# Mutating a minibinder against a DUF3124 protein

The starting design is a 68-residue minibinder that rests a helix and a strand against its target, a DUF3124 domain-containing protein from Bacteroidota.

Target sequence: MKLTSLFLLAIPLFISCHSPKQGPSTDKLDTNGRVVDISKYDSLTYGSTYLPVYSEVYERTQNDSYALTSTVSIHNISSTDTCFIVKADYFTTAGKLVKRYLSKPIKVAPLETLEIIIAKNDNGGGSGGNFVFDWATTRRGFEPLFEALMISTTGQQGISFIVRGVKR

Starting design: MYDLEIRIKIDKDKALEVLQETLRIVKKSAKKWNANVDAEEGILSMSVEFDKLSGLLSAEKEIKKAFQ

Predicted starting complex, target first:
């Protein structure tokens, strides 16, 4: 184990020509080449999914909190069928709309995953925030998988928290 | 150095609440901790390191009381 750690440290030294990260937050859903006019489909199955997304965790009864980076992912679990995301809206703990991620429906190819990264210290939804997704599929019997992976690492403490959406 | 491994089965809609209460308990005396929550599988796993055995025993007792 120590020998493995030393080997890994040598690899990071090679890559540690670190420049300061410059760039905007990735708080966006990639719509490039994905926008689709779903009115062209004669018959679609529609659904809506609620996904909890926490930007922080409080200790019960203390002022301390742990800010989380959230990766919200949309998975088309079909090997063959395209699915569509019609709405992707983010709300605070109080149910206030924070952001609409889509102005037009988008397609998600078979087995494709789309992600939204909500960095810690961005305008998050708080300790009870959520996404609501409206989606459509070309057949009944499957739906997109929605997950949130929330991570914090600070010194000698770590949180990893995974939730899945609930169809509503 | 004393290590405590915690594994709690949780209802899906209570995963955040269980994490919050577990953190409150272990933080009182823990030197290090790492928590993993899988809300779909309904499992909280936590590894906690204490400098003192008394801290471990107190945390274990309080966790058992809180979650039976």
């Amino acid at each position: 184990m120590k020998l493995t750690s030393l080997f890994l440290l040598a690899i990071p030294l090679f890559i540690s020509c670190h420049s300061p990260k410059q760039g905007p937050s990735t708080d966006k859903l990639d719509t490039n080449g994905r926008v689709v006019d779903i009115s062209k489909y004669d018959s679609l199955t529609y659904g809506s999914t609620y996904l909890p997304v926490y930007s922080e965790v409080y200790e019960r009864t203390q002022n301390d909190s742990y800010a989380l980076t959230s990766t919200v992912s949309i998975h088309n679990i079909s090997s063959t069928d395209t699915c569509f995301i019609v709405k992707a809206d983010y709300f605070t703990t109080a149910g206030k709309l924070v952001k609409r991620y889509l102005s037009k429906p988008i397609k998600v190819a078979p087995l494709e995953t789309l992600e939204i990264i909500i960095a810690k210290n961005d305008n998050g939804g708080g300790s009870g925030g959520n996404f609501v997704f409206d989606w459509a599929t070309t057949r009944r019997g499957f739906e997109p998988l929605f997950e949130a992976l929330m991570i914090s690492t600070t010194g000698q403490q770590g949180i990893s928290f995974i939730v899945r959406g609930v169809k509503r | 150095m004393y290590d405590l491994e915690i594994r709690i089965k949780i209802d899906k809609d209570k995963a955040l609440e269980v994490l919050q209460e577990t953190l409150r308990i272990v933080k009182k005396s823990a030197k290090k901790w790492n928590a993993n929550v899988d809300a779909e599988e309904g499992i909280l796993s936590m590894s906690v390191e204490f400098d003192k055995l008394s801290g471990l025993l107190s945390a274990e007792k309080e966790i058992k009381k809180a979650f039976q």

The binder's second strand pairs with a target strand, with backbone hydrogen bonds running from binder Trp33 to Ala39 and from target Gln156 to Ile162. Alongside it, the binder's first helix lays Ala15, Leu16, Leu19 and Leu23 over a hydrophobic patch formed by target Tyr54, Val57, Tyr66 and Phe161. Charged residues on that helix form salt bridges with target Glu59, Arg60 and Asp64.

All structures and outcomes here are computed, so the rankings describe predicted interface quality, untested by experiment. Each design adds a mutation to the best so far, the incumbent.

## E21Y

What happens when tyrosine replaces the binder's helix residue Glu21?

Result: E21Y ranks lower than the starting design. Glu21 lies against target Arg60 and forms a salt bridge with it, whereas the mutant cannot be placed reliably. Losing the complementary charge is a plausible cause.

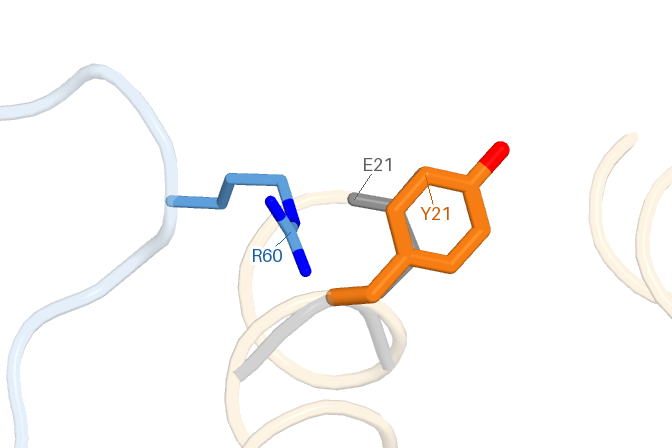
E21Y overlaid on the earlier pose, with the old side chain gray, the new one orange and target Arg60 blue. In every panel, a dashed line is a polar contact in that particular model; only those that persist from model to model count as bonds in the text.

## L16M

How does methionine compare with leucine at helix position 16?

Result: L16M outperforms the starting design in silico and becomes the incumbent. Both side chains sit against target Tyr54, Val57 and Phe161, so the contacts alone don't explain the gain. Flexible methionine may fit this aromatic patch more comfortably.

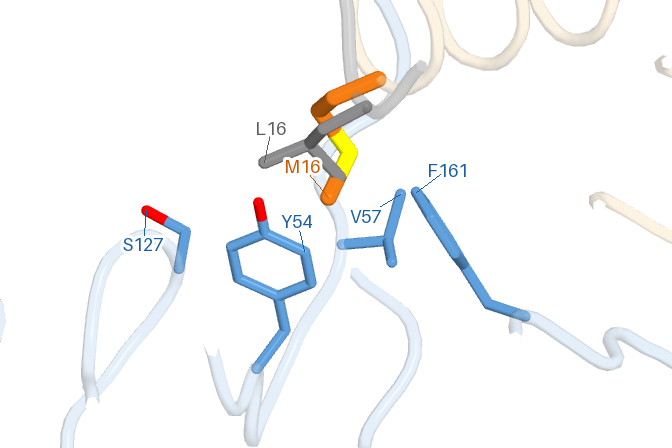
L16M among target Tyr54, Val57, Ser127 and Phe161.

## L23I

Does it matter if Leu23, further along the binder's helix, becomes its isomer?

Result: L23I ranks higher and is carried forward with Met16. Isoleucine leans on target Tyr66 just as leucine does. Branching closer to the backbone may improve the fit, though no new contact shows this.

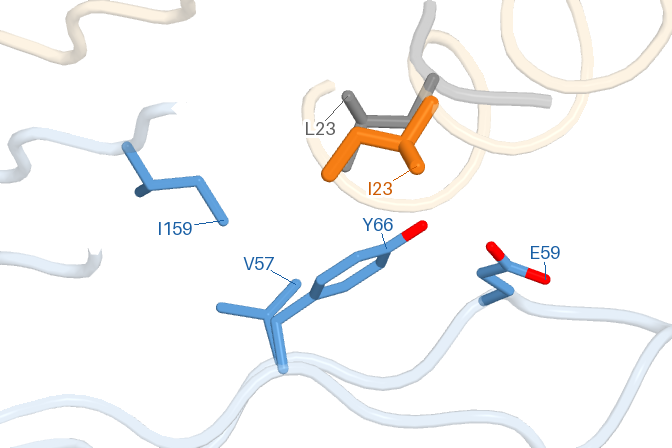
L23I with target Val57, Glu59, Tyr66 and Ile159.

## A39H

What does histidine do in place of Ala39, in the loop after the binder's pairing strand?

Result: A39H underperforms the incumbent in silico. Histidine keeps alanine's backbone hydrogen bond to target Ile162 and its contact with Val163, and also reaches Phe161. Elsewhere, binder Gln20 gains a hydrogen bond to target Arg60, but binder Ala15 loses touch with Phe161. The ring may be competing with the helix for space.

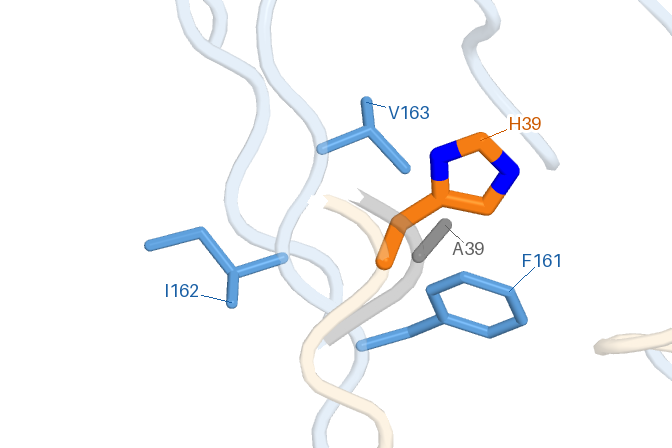
A39H near target Phe161, Ile162 and Val163, with the old binder overlaid on the new pose.

## Q20M

Can methionine stand in for the binder's mid-helix Gln20?

Result: Q20M ranks far lower. In the incumbent, Gln20 only grazes target Val57 through Arg60 and Ser127, yet the mutant has no dependable placement. Glutamine hydrogen-bonds to the backbone of target Tyr58 in the starting design, suggesting that this spot suits a polar tip.

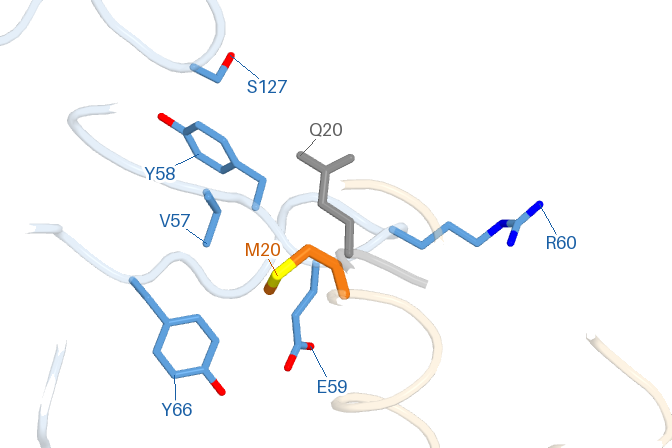
Q20M beside target Val57 through Arg60, Tyr66 and Ser127.

## A39I

How does isoleucine fare at the binder's loop position 39?

Result: A39I falls far below the incumbent. Alanine's backbone bond to target Ile162 and contact with Val163 give way to an uncertain pose. Since histidine also ranks lower, room here is probably limited, and branching beside the backbone may be especially awkward.

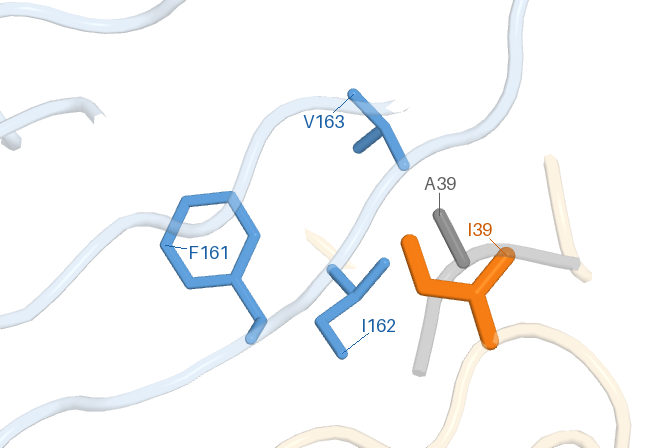
A39I with target Phe161, Ile162 and Val163.

## K12R

Is arginine any different from lysine at position 12 of the binder's helix?

Result: K12R ranks higher, joining Met16 and Ile23 in the incumbent. Lysine makes no consistent contact with the target, while arginine hydrogen-bonds to the backbone of target Arg164. The charge is unchanged, so the benefit probably comes from the reach and hydrogen-bonding geometry of the guanidinium group.

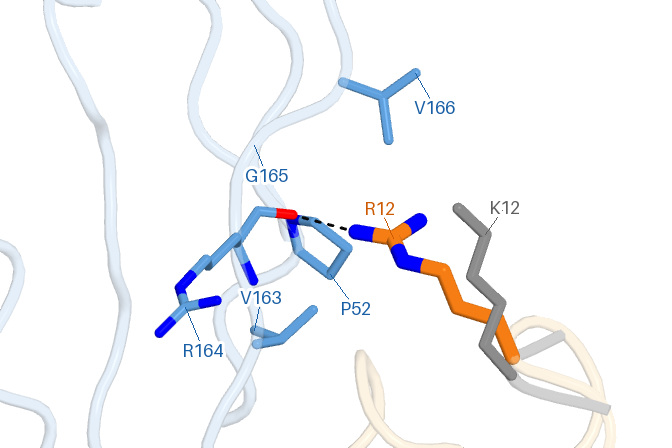
K12R near target Pro52 and Val163 through Val166.

## L19Q

What if the binder's helix residue Leu19 becomes glutamine?

Result: L19Q underperforms by a wide margin in silico. Leucine nestles against target Val57 and Phe161, and with glutamine no convincing complex emerges. An amide buried here would probably give up its water without finding hydrogen-bond partners in return.

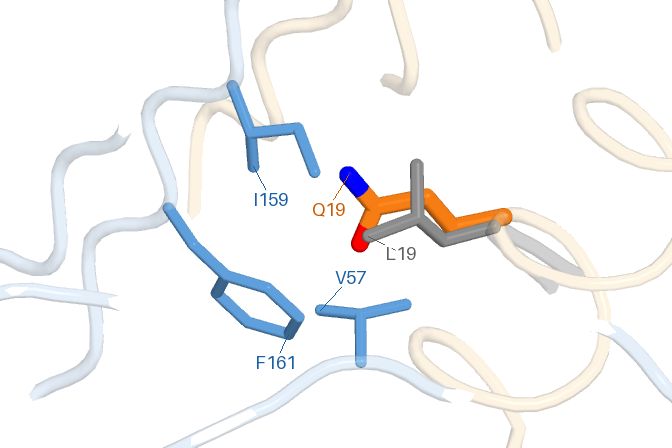
L19Q overlaid on the earlier pose, with target Val57, Ile159 and Phe161.

## E40I

How does the design respond to isoleucine in place of its loop residue Glu40?

Result: With E40I, it ranks much lower. Glutamate rests against target Arg164, while the mutant's position on the target is unresolved. An acidic group likely suits that positively charged neighbour better than a hydrocarbon does.

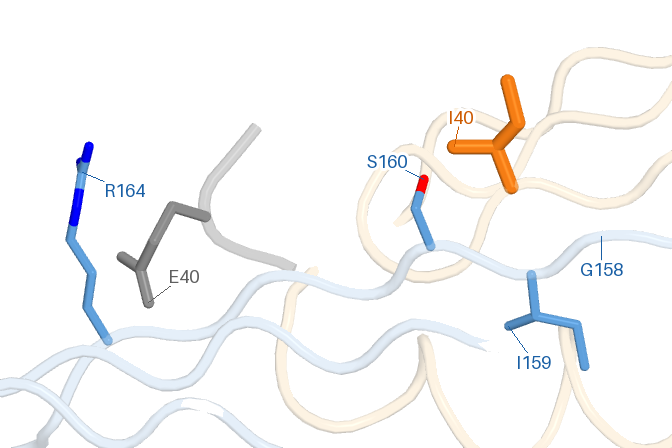
E40I overlaid on the earlier pose, with target Gly158, Ile159, Ser160 and Arg164.

## R12A

What comes of shortening the binder's Arg12 to alanine?

Result: R12A drops far down the ranking. Alanine cannot make arginine's hydrogen bond to the backbone of target Arg164, and the pose becomes unreliable. Lysine lacks that bond too yet supports a defined interface, so length or positive charge may also matter.

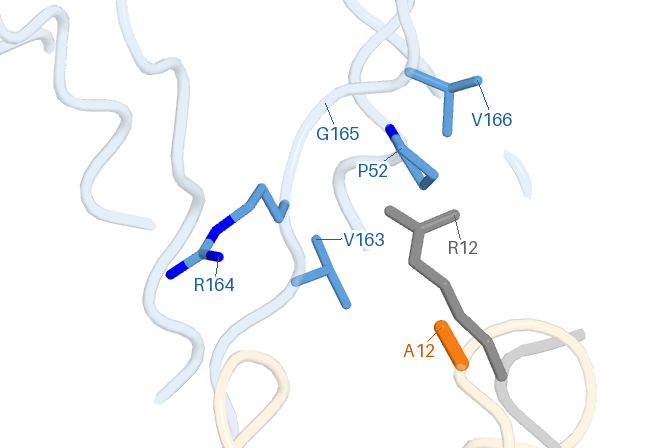
R12A near target Pro52 and Val163 through Val166.

## V37L

Does leucine suit position 37, a valine in the binder's pairing strand?

Result: V37L ranks far lower. Valine pairs through its backbone with target Ser160 and Ile162 while its side chain meets Phe161; the leucine design finds no clear docking position. Valine's compact, strand-favoring shape seems to count for more than hydrophobicity alone.

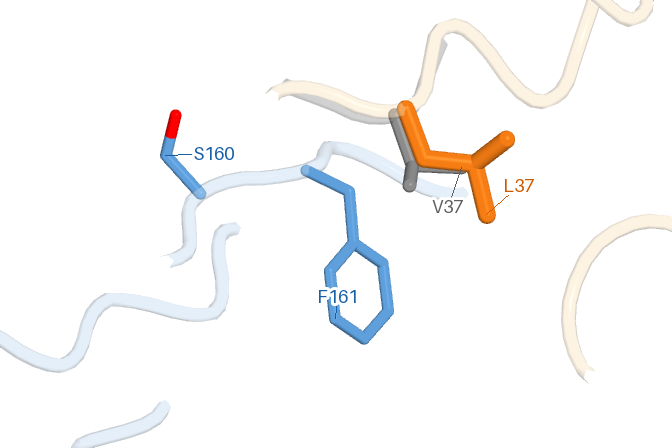
V37L with target Ser160 and Phe161.

## E40L

What about leucine at the binder's loop position 40?

Result: E40L heavily underperforms the incumbent in silico. Leucine still touches target Arg164, but the binder shifts. Its Arg12 loses the hydrogen bond to Arg164, and its Trp33 loses backbone pairing with target Gln156. A mutation can thus preserve its own contact while disturbing distant ones.

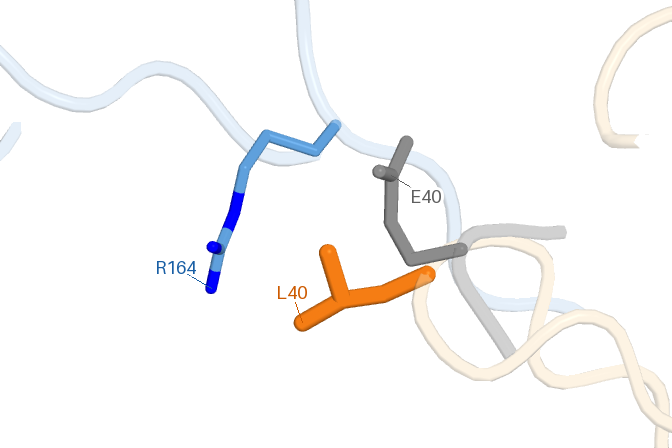
E40L beside target Arg164.

## W33N

What follows when asparagine replaces Trp33 in the binder's strand?

Result: W33N lands far below the incumbent. Tryptophan lies against target Tyr66, Gln157 and Ile159, and its backbone pairs with Gln156 and Gly158. The mutant has no trustworthy pose, probably because a small polar side chain cannot replace the broad ring's packing.

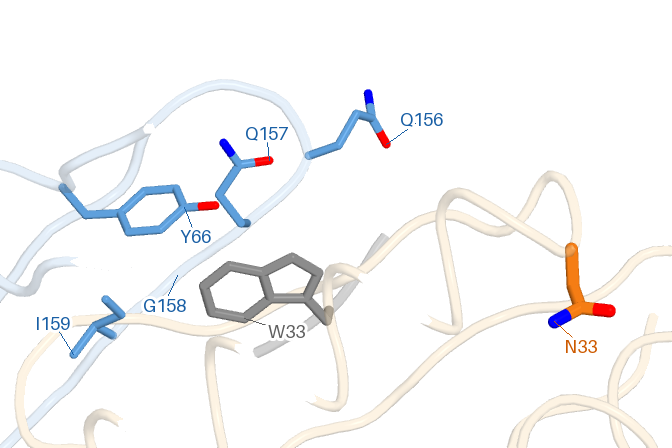
W33N overlaid on the earlier pose, with target Tyr66 and Gln156 through Ile159.

## A15R

How does arginine do in place of the binder's helix residue Ala15?

Result: A15R ranks much lower. Alanine sits against target Phe161, and with arginine the binder cannot be placed with confidence. A long, charged side chain is likely a poor match for this close hydrophobic contact.

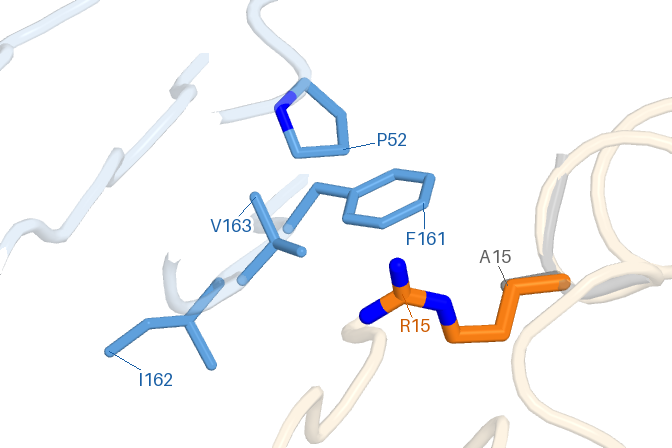
A15R overlaid on the earlier pose, with target Pro52, Phe161, Ile162 and Val163.

## A35Q

What is the effect of glutamine at Ala35, midway along the binder's strand?

Result: A35Q underperforms sharply in silico. Alanine's backbone bonds to target Gly158 and Ser160, whereas the mutant yields no reliable arrangement. Glutamine has the same backbone groups, so crowding by its side chain is a reasonable guess.

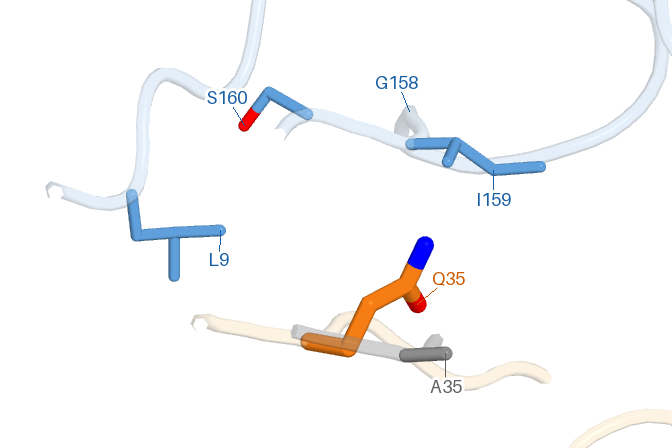
A35Q with target Leu9, Gly158, Ile159 and Ser160.

## K31E

What does reversing the charge of the binder's strand residue Lys31 do?

Result: K31E ranks far lower. Lysine only brushes target Gln156, yet glutamate leaves the pose in doubt. That faint contact doesn't explain so large a drop; longer-range electrostatics or the binder's own fold may be involved.

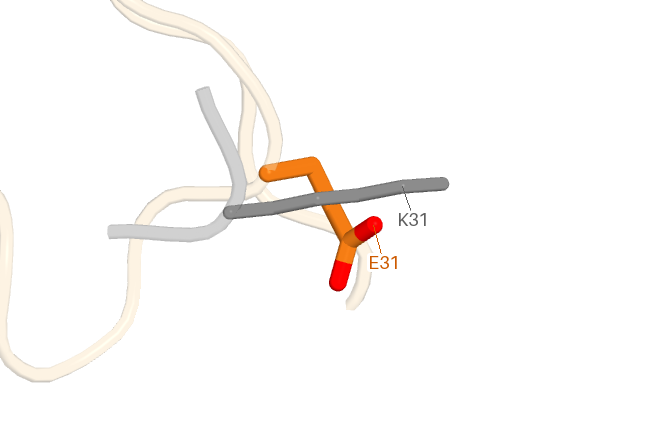
K31E, with no target residue close enough to be drawn.

## E40D

How does aspartate compare with glutamate at the binder's loop position 40?

Result: E40D outperforms the incumbent in silico and is kept. Aspartate retains the contact with target Arg164 and adds a hydrogen bond to its backbone. Unlike isoleucine and leucine, it preserves the acidic group, which the shorter side chain appears to position better.

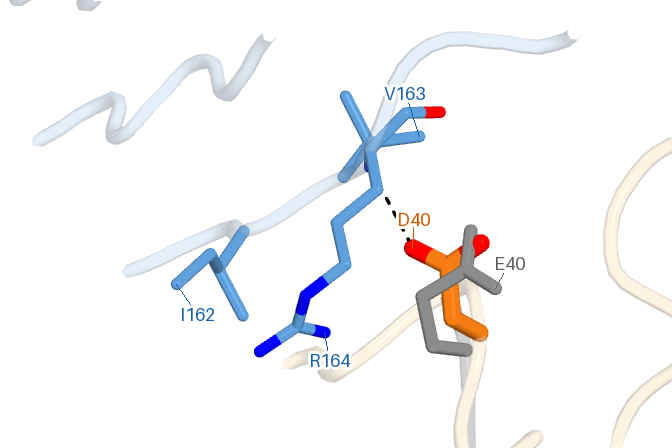
E40D with target Ile162, Val163 and Arg164.

## N34F

Does phenylalanine at the binder's strand position 34 change the ranking?

Result: N34F ranks about level with the incumbent and is not adopted. Asparagine's hydrogen bond to the backbone of target Gly158 is replaced by packing against that residue, and binder Glu21 regains its salt bridge with target Arg60. The gains and losses may roughly cancel.

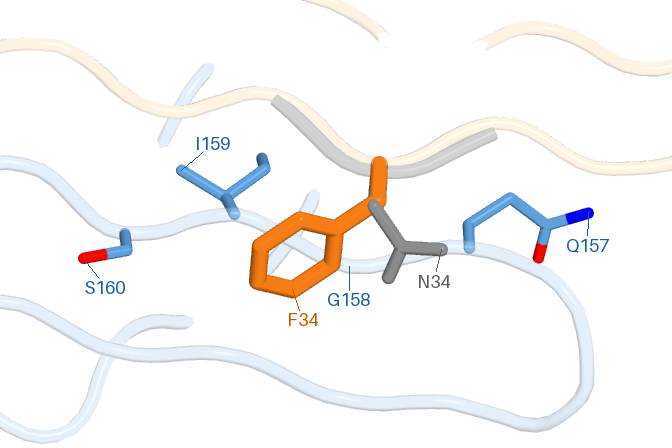
N34F alongside target Gln157 through Ser160.

## K12R, L16M, L23I and E40D together

The best design overall carries these four mutations. It ranks far higher than the start, and its interface is predicted with confidence.

Final design: MYDLEIRIKIDRDKAMEVLQETIRIVKKSAKKWNANVDADEGILSMSVEFDKLSGLLSAEKEIKKAFQ

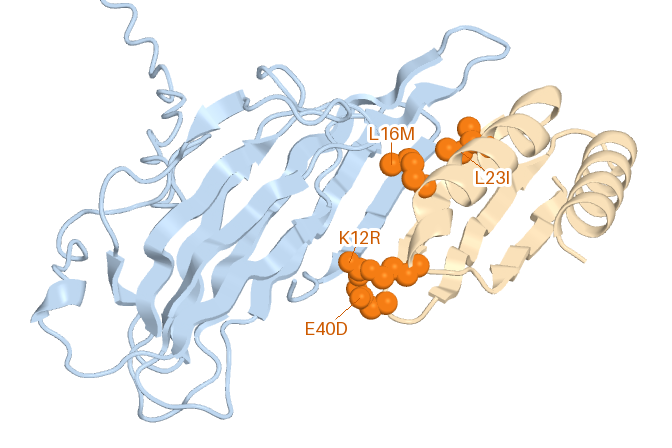
The final complex, with the target pale blue, the binder pale orange and the side chains changed by K12R, L16M, L23I and E40D as orange spheres.

## What this target wants from a binder

The predictions favor a strand paired along target Gln156 to Ile162, with a broad aromatic residue at binder position 33, compact valine at 37, and small alanines at 35 and in the loop at 39. Position 34 accepts either asparagine or phenylalanine.

On the binder's helix, they favor a fitted hydrophobic face of Ala15, Met16, Leu19 and Ile23 over target Tyr54, Val57, Tyr66 and Phe161, with polar Gln20 alongside. The backbone of target Arg164 offers a further anchor, best reached by arginine at binder position 12 and aspartate at 40.

They disfavor added bulk at binder positions 15, 35, 37 and 39, polar replacements at 19 and 33, hydrophobic ones at 20 and 40, and trimming position 12 to alanine. They also argue against swapping Glu21 for tyrosine or reversing the charge of Lys31, although neither is a steady contact in the final model.